The target is the lactose/cellobiose-specific IIA subunit of a bacterial phosphotransferase system (PTS), from the Bacillota, a protein that relays phosphate during sugar uptake. The sequence used here may be one domain of it, and it reads: MEDIETLLMQIISYSGDCKSSCIEALDLFKEEDYSQANSKLESAYNSLLKAKKIHAKLLSESVDSSTMQISLFLVHAEDQMMSAETIITLVRKFLEIIKKEEGKSND

The site lies mostly on target helices. Glu5, Thr6, Met9, Gln10, Ile12, Ser13, Tyr14, Gly16, Asp17, Lys19, Ser20 and Glu24 form one long stretch, Leu72, Phe73, His76 and Gln80 a second, and Glu2 and Asp3 sit in a loop at the start of the chain. The surface is therefore mixed: acidic at one end, greasy around Met9 and Phe73, and small and polar towards Ser20.

The binder is a minibinder of 91 residues, and its starting sequence is: NVEEVLKKLLKENPDITKLVYETIKENRGKYDSGADAAIATFKQVKSKKLSPEENEALILIFMALFEYAEEQGGSSNFADIAFNFLEDFLQ

Predicted complex (target, then binder):
């Protein structure tokens, strides 16, 4: 059984991987390598999913204990996961829009 | 300035600094992702039964290292960025 601090570090780490993969996807898009850009976004999503699963575990344990200690470490893990979710959401929309416009051009 | 905060944390916690450095040195190249390397390093250092003060220092050092790594090119390169920083610091 992993302690709460290790779970929080995992959330931070997987959120970081998500954000880094999103930036790499944008770089690949700039190079017009759309296949690799999509592959990087899938990797980013998988990293975020790992963070979200750990977060769900923390929420479940907090309900069972009826109280939850608030710490700077907890707040940082929450803000990093939210940041990762926001970034991947925007990047997916940007690529969606661009693919639609490119399909119009090529028809 | 995250770099100044990190240097202060490292100076104030020399035993933890050395332990993190040696642990991440061993973990470089063993993992496909920066997250996995960072998690493994954190867990291995915690397994040394740290005092409450040492445990707090470890958490703060890792938070600062992640913020520094994000500034330097992204936390996917965490292991290399942290290793290089700690190696330069300890010289």

Binder helices 3 and 4 carry most of the modelled interface, and a loop around Ser75 and Ser76 adds to it. All structures and effects below are computed, not measured: each effect comes from comparing how favourably a structure prediction model rates the interfaces. Each step alters the template, meaning the best design so far, which at first is the starting design.

The first step combines Ile39→Leu + Asn55→Thr. After these substitutions, the binder is predicted to hold on to the target far more loosely than the template does. In the template, Ile39 on helix 3 lies against target Gln10, Ser13 and Tyr14, while Asn55 on helix 4 hydrogen-bonds to target Glu5. The variant has no reliable modelled placement, so its new contacts cannot be read. Threonine is shorter than asparagine and may not reach Glu5, but the two changes cannot be separated. The template stays as it is.

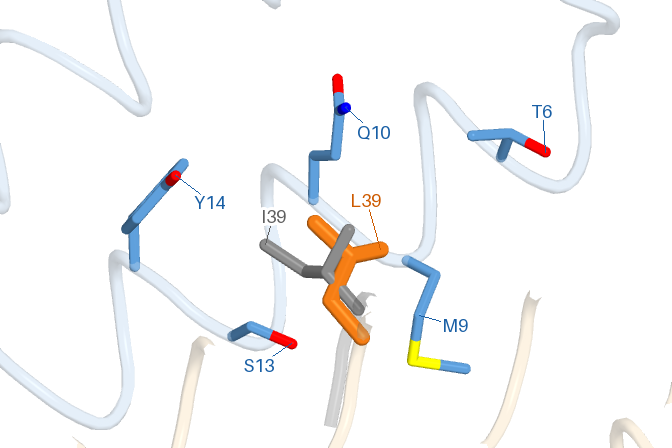
Ile39→Leu on the binder, with the old side chain in gray, the new one in orange and target residues Thr6, Met9, Gln10, Ser13 and Tyr14 in blue. Here and below, any dashes link polar atoms that lie close in one sampled model; the text follows the consensus of the predictions, so the two can differ.

The next step makes Phe62→Gln + Met63→Phe, both on helix 4. Binding by this variant is predicted to trail that of the template by a wide margin. Phe62 sits against target Met9, and Met63 against target Leu72, Phe73 and His76. Again the model settles on no trustworthy arrangement for the variant. A plausible reason is that glutamine puts a polar group where an aromatic ring met the greasy Met9, though the exchange at 63 may contribute as much. Neither substitution is kept.

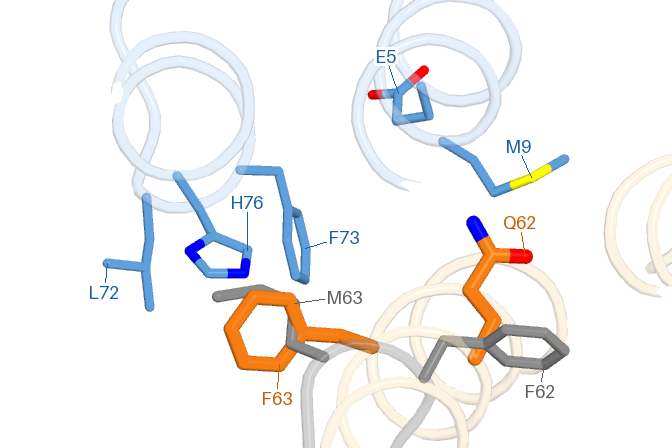
Phe62→Gln and Met63→Phe on the binder, near target residues Glu5, Met9, Leu72, Phe73 and His76.

Introduced into the binder, Ile39→Gly + Glu70→Asp gives a predicted affinity that is plainly compromised. Gly39 only grazes target Met9 and Ser13, where Ile39 covers Gln10, Ser13 and Tyr14. On helix 4, Asp70 keeps the salt bridge that Glu70 makes with target Lys19. The backbone hydrogen bond from binder Ser76 to target Ser20 also disappears. Since glycine has no side chain to fill the space, the loss of packing at 39 probably accounts for much of the decline. The template is unchanged.

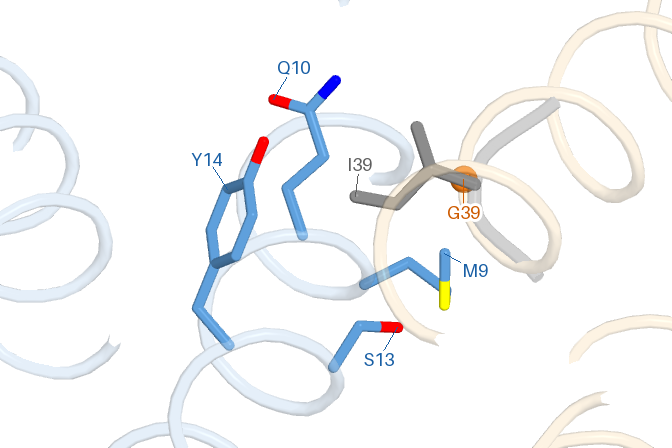
Ile39→Gly on the binder, near target residues Met9, Gln10, Ser13 and Tyr14.

With Lys46→Tyr + Gly74→Gln, the binder is expected to grip the target far more loosely than the template does. Lys46, on helix 3, forms salt bridges with target Asp3 and Glu5, and Gly74, in the loop, comes just within reach of target Ser20. No dependable pose emerges for the variant. Tyrosine carries no positive charge to answer the two acids, which is a likely part of the problem, but the larger residue at 74 may matter too. Both substitutions are dropped.

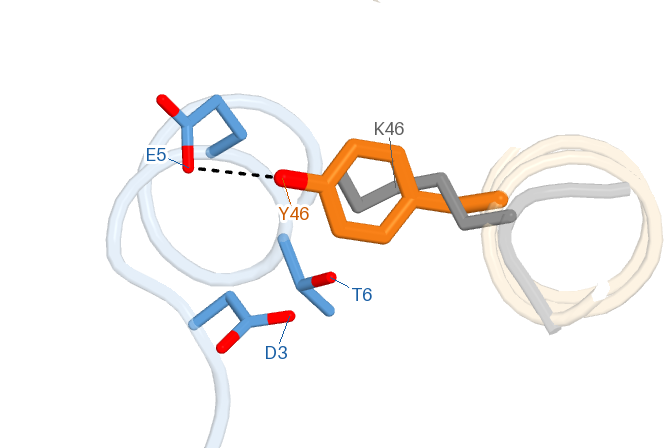
Lys46→Tyr on the binder, near target residues Asp3, Glu5 and Thr6.

The following step tests Ala35→Glu + Ile59→Val, and binding by the variant is predicted to fall far behind that of the template. Ala35, on helix 3, nestles against target Ser13, Tyr14 and Asp17, and its backbone hydrogen-bonds to Asp17. Ile59, on helix 4, lies against target Glu5 and Phe73. The variant's interface cannot be modelled with confidence. Glutamate is much larger than alanine and brings a negative charge close to Asp17, so it is the likelier culprit, although the pairing leaves this unproven. The template is retained.

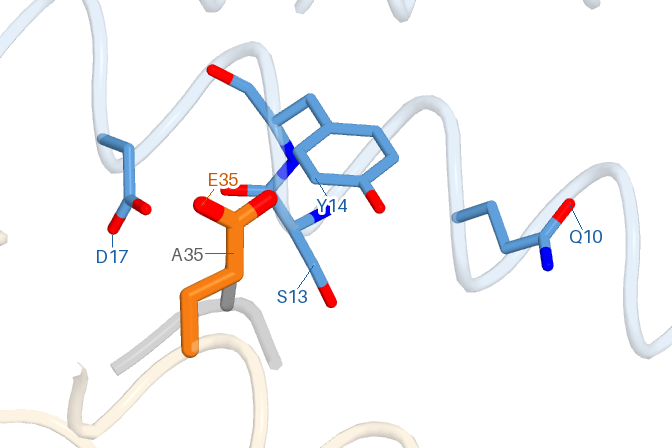
Ala35→Glu on the binder, laid onto the template's pose, near target residues Gln10, Ser13, Tyr14 and Asp17.

Introduced together, Phe42→Glu + Phe66→Leu give a predicted affinity that is essentially conserved. Phe42, on helix 3, rests on target Glu5 and Met9; Glu42 still touches Met9 and hydrogen-bonds to target Thr6. Leu66, on helix 4, keeps Met9 and Ser13 but gives up Ile12. Elsewhere, Lys46 exchanges its salt bridge with Glu5 for a hydrogen bond to Thr6, and Met63 reaches target Leu8. These gains and losses may roughly cancel. With no clear advantage, the variant is not carried forward.

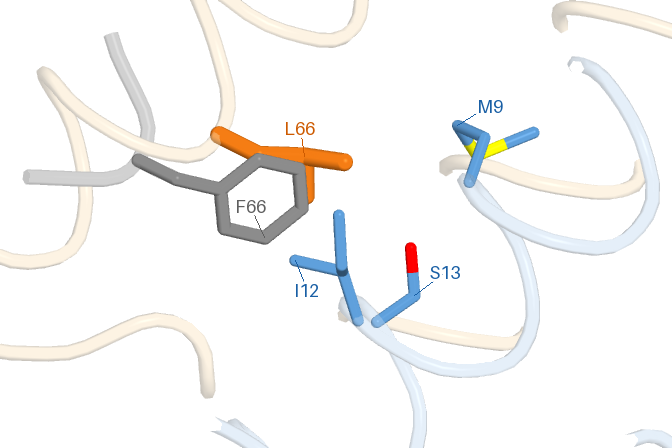
Phe66→Leu on the binder, near target residues Met9, Ile12 and Ser13.

After Lys46→Arg + Phe66→His, the binder is predicted to hold on to the target far more tightly than the template does. Arg46 preserves both salt bridges, to target Asp3 and Glu5. His66 gives up Met9, stays against target Ile12 and Ser13, and adds a hydrogen bond to Ser13. A polar ring may suit this partly polar spot better than phenylalanine, but the step alone cannot divide the credit. Both substitutions enter the template.

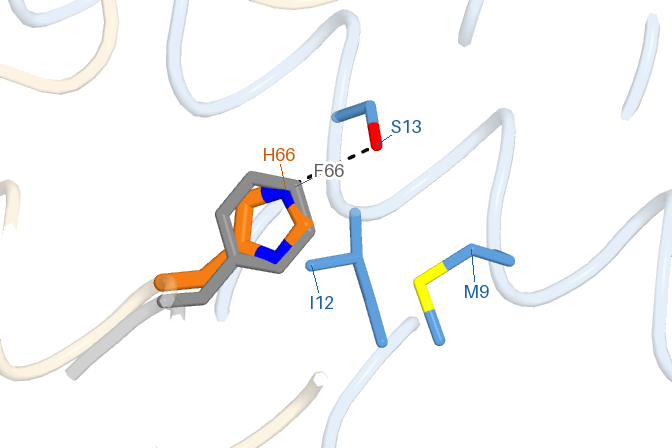
Phe66→His on the binder, near target residues Met9, Ile12 and Ser13.

On this new template, the variant with Met63→Arg + Ser75→Val is predicted to bind less well than its parent. Arg63 still lies along target Phe73 and His76 but loses Leu72. In the loop, Val75 keeps the contact that Ser75 has with target Gly16, and its backbone gains a hydrogen bond to Ser20. The likelier weak point is therefore position 63, where a charged side chain replaces a greasy one beside Leu72 and Phe73. The template remains in place.

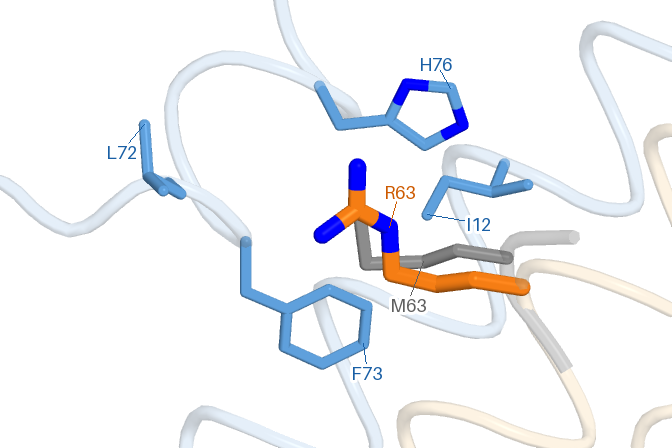
Met63→Arg on the binder, near target residues Ile12, Leu72, Phe73 and His76.

Introduced into the binder, Ser33→Lys + Ser76→Asn gives a predicted affinity that is much the same. Ser33, in a loop, only skims target Asp17; Lys33 instead hydrogen-bonds to target Ser43. Asn76 keeps the backbone hydrogen bond to Ser20 and the bond to Glu24, and adds one to Ser21 as well as closer contact with Ser20. The added contacts bring no visible benefit, and the contacts themselves do not say why. The template is kept.

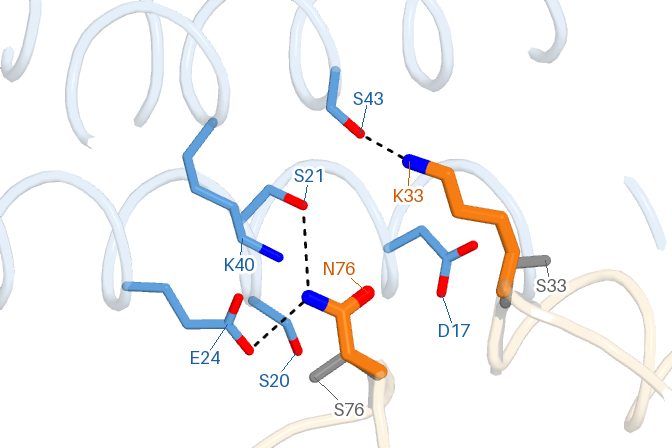
Ser33→Lys and Ser76→Asn on the binder, near target residues Asp17, Ser20, Ser21, Glu24, Lys40 and Ser43.

With Ser33→Tyr + Gly74→Ser, the binder is modelled as holding the target more loosely than the template does. Despite its size, Tyr33 makes no more than slight contact with target Asp17, and Ser74 only grazes Ser20 and Ile23. Around them the loop shifts its contacts: Ser75 leaves Gly16 for Glu24, and Ser76 loses its hydrogen bond to Glu24. That disturbance may explain the decline, but either substitution could cause it. Neither is adopted.

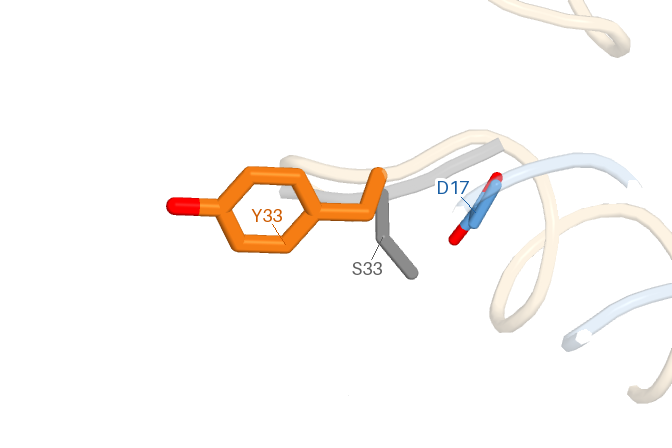
Ser33→Tyr on the binder, near target residue Asp17.

The next step brings in Phe62→Met + Ser75→Ala, and binding by this variant is predicted to surpass that of the template. Met62 stays on target Met9, and Ala75 stays on target Gly16. The gains appear at a neighbour, as Phe42 now also reaches Glu5, Thr6 and Phe73. His66, in turn, loses both its hydrogen bond and its packing with Ser13. Flexible methionine may let the helices settle more closely, but the two substitutions are not tested apart. Both join the template.

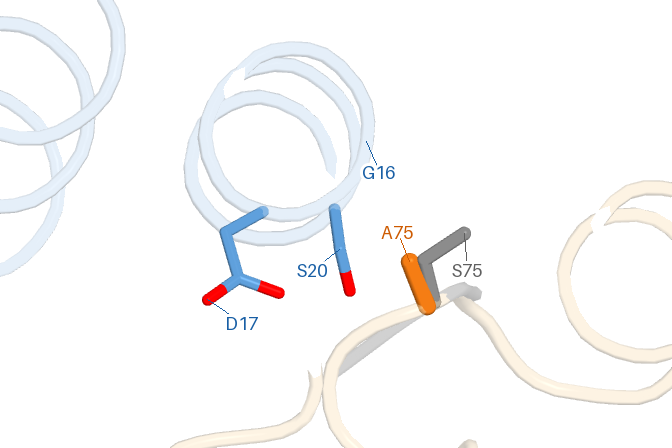
Ser75→Ala on the binder, near target residues Gly16, Asp17 and Ser20.

Introduced into the updated template, Thr23→Ser + Glu70→Met gives a predicted affinity that is compromised. Thr23, on helix 2, has no lasting contact with the target, and neither does its replacement. Met70 lies against target Gly16 and Lys19 but can no longer form the salt bridge that Glu70 makes with Lys19. Ser76 also loses its hydrogen bond to Ser20, while Ala75 gains one through its backbone. The lost charge pairing is the most likely reason for the decline. The template is not altered.

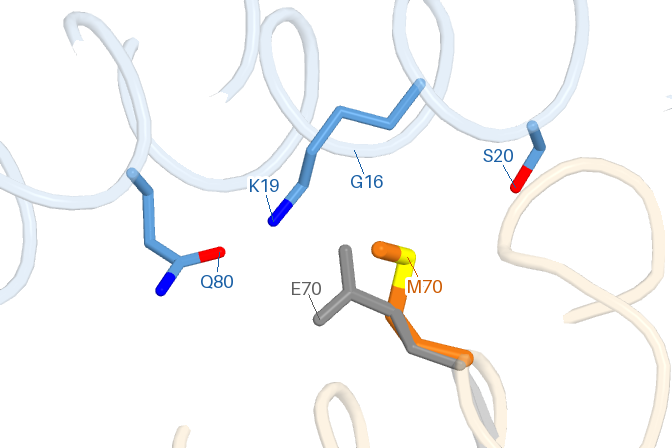
Glu70→Met on the binder, near target residues Gly16, Lys19, Ser20 and Gln80.

After Arg46→Lys + Glu67→Asp, the binder is predicted to hold on to the target about as tightly as the template does. Lys46 retains the salt bridges to target Asp3 and Glu5, though not the extra packing on Glu5. On helix 4, Asp67 hydrogen-bonds to target His76, which Glu67 merely brushes. Either positive side chain seems to satisfy the acids, unless the new bond hides a small loss. The template keeps Arg46 and Glu67.

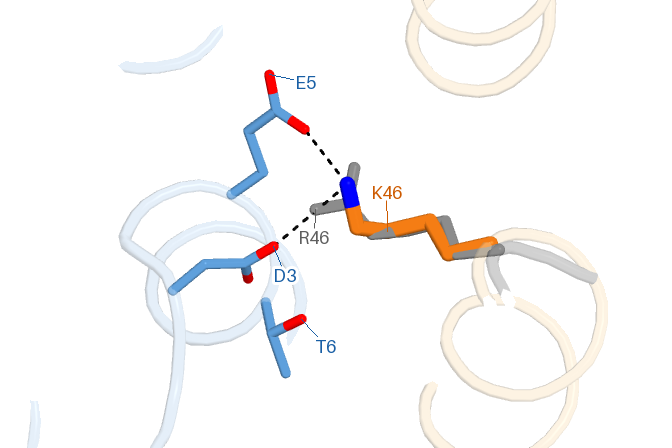
Arg46→Lys on the binder, near target residues Asp3, Glu5 and Thr6.

Binding by the Ser47→Ala + Glu67→Asp variant is predicted to resemble that of the template. Residue 47, on helix 3, has no stable contact with the target before or after the change. Asp67 again forms its hydrogen bond to target His76. That bond therefore seems to add little, perhaps because it is a single polar contact at the margin of the interface. The template carries on unchanged.

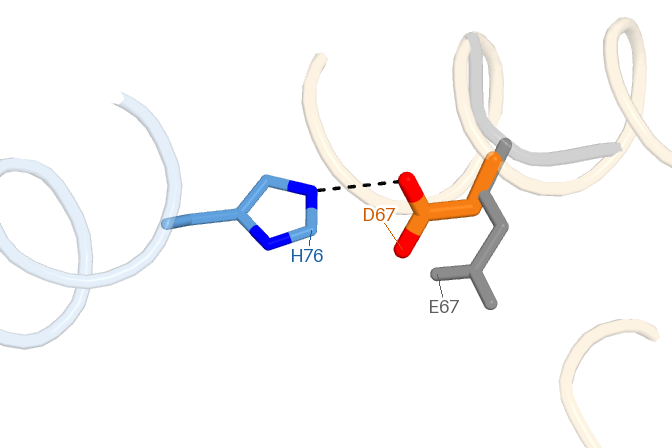
Glu67→Asp on the binder, near target residue His76.

Introduced into the binder, Ala38→Val + Phe83→Tyr gives a predicted affinity that is conserved. On helix 3, Val38 packs more fully against target Met9 and Ser13, which Ala38 scarcely meets. Residue 83, on helix 5, stays clear of the target in both forms. Meanwhile Ala35 loses contact with Asp17, Phe42 with Phe73, and Met63 with Leu72. The bulkier side chain may gain locally what its neighbours give up. Neither substitution is taken on.

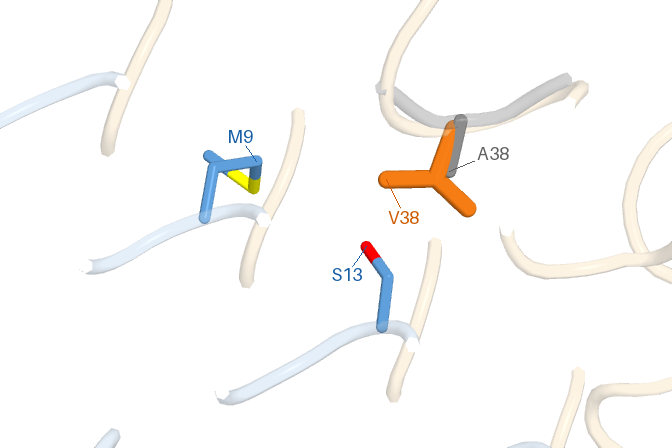
Ala38→Val on the binder, near target residues Met9 and Ser13.

With Ala35→Leu + Ile59→Tyr, the binder is predicted to hold on to the target far more loosely than the template does. Ala35 again gives up its place against Ser13, Tyr14 and Asp17, and Ile59 its place on Glu5 and Phe73. No firm pose is available to show what replaces them. Both new side chains are larger than the old ones, so crowding is a reasonable inference, at one position or both. The template stands.

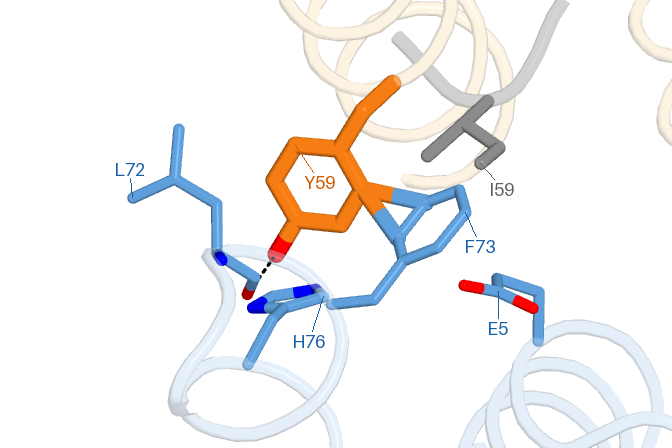
Ile59→Tyr on the binder, near target residues Glu5, Leu72, Phe73 and His76.

Ala38→Leu + Glu67→Tyr comes next, and binding by this variant is predicted to trail that of the template by far. Leu38 lies against target Met9, but Tyr67 has no steady contact, not even the light touch on His76. Phe42 loses Glu5 and Phe73, and Met63 loses Leu72. Two bulky side chains may push the helices away from their preferred fit, though which matters more is unclear. Both are rejected.

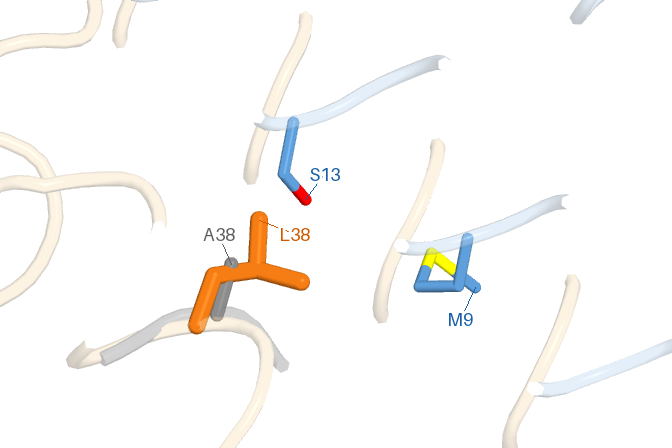
Ala38→Leu on the binder, near target residues Met9 and Ser13.

Introduced into the binder, Asn1→Ser + His66→Phe gives a predicted affinity that is compromised. Residue 1 has no steady contact with the target in either form, which points to position 66. There Phe66 touches target Ile12, Ser13 and Gly16, whereas His66 in the template meets only Ile12. More contact thus accompanies weaker predicted binding, and the contacts do not explain it; the loss of histidine's polar character is one possibility. The template keeps His66.

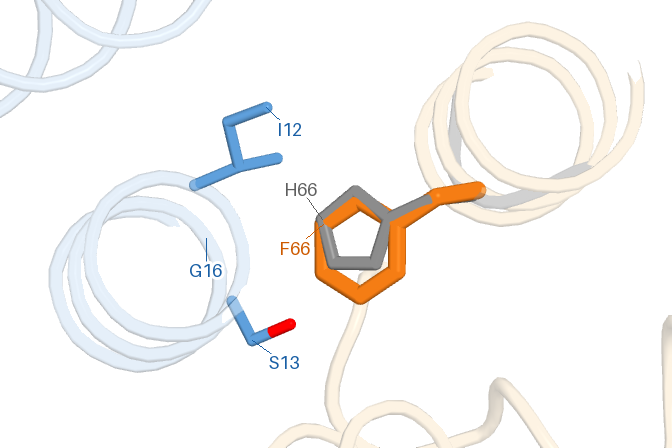
His66→Phe on the binder, near target residues Ile12, Ser13 and Gly16.

The overall best design is thus the template that carries Lys46→Arg, Phe66→His, Phe62→Met and Ser75→Ala, and it is predicted to bind far more tightly than the starting design. Its sequence is: NVEEVLKKLLKENPDITKLVYETIKENRGKYDSGADAAIATFKQVRSKKLSPEENEALILIMMALHEYAEEQGGASNFADIAFNFLEDFLQ

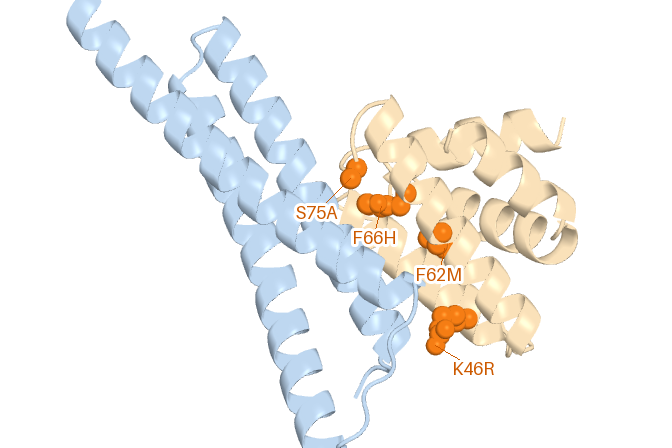
The whole final complex, with the target in pale blue, the binder in pale orange and the side chains that differ from the starting design as orange spheres.

Taken together, the predictions favor a binder that matches this target's mixed surface region by region. Facing the acidic end, at Asp3 and Glu5, position 46 needs a positive side chain; arginine and lysine both keep the salt bridges, whereas tyrosine accompanies a large loss. Lys43 pairs with Glu2 in the same area but is never varied. At the other end, position 70 favors an acid opposite Lys19, since methionine there accompanies weaker predicted binding.

Between these ends, the greasy surface around Met9, Leu72 and Phe73 favors methionine at 62 and 63. Glutamine at 62, and phenylalanine or arginine at 63, all occur in weaker variants, though always alongside another change. Position 39 favors isoleucine over glycine, and leucine also fares badly there, in company with the loss of Asn55. Position 42 is more forgiving, as glutamate is tolerated in the one pair that tests it.

Close fit matters as much as chemistry. Position 35 favors a small alanine, and both larger residues tried there accompany large losses. Position 38 accepts valine, but leucine appears only in a much weaker pair. Position 66 favors histidine over phenylalanine, even where phenylalanine makes more contacts. In the loop, alanine at 75 belongs to the best design, while extra polar contacts at 33, 67 and 76 bring no clear gain. What the predictions advise against, then, is bulk near Ser13 and Asp17, lost charge opposite the acids or Lys19, and polar or charged groups against the greasy patch.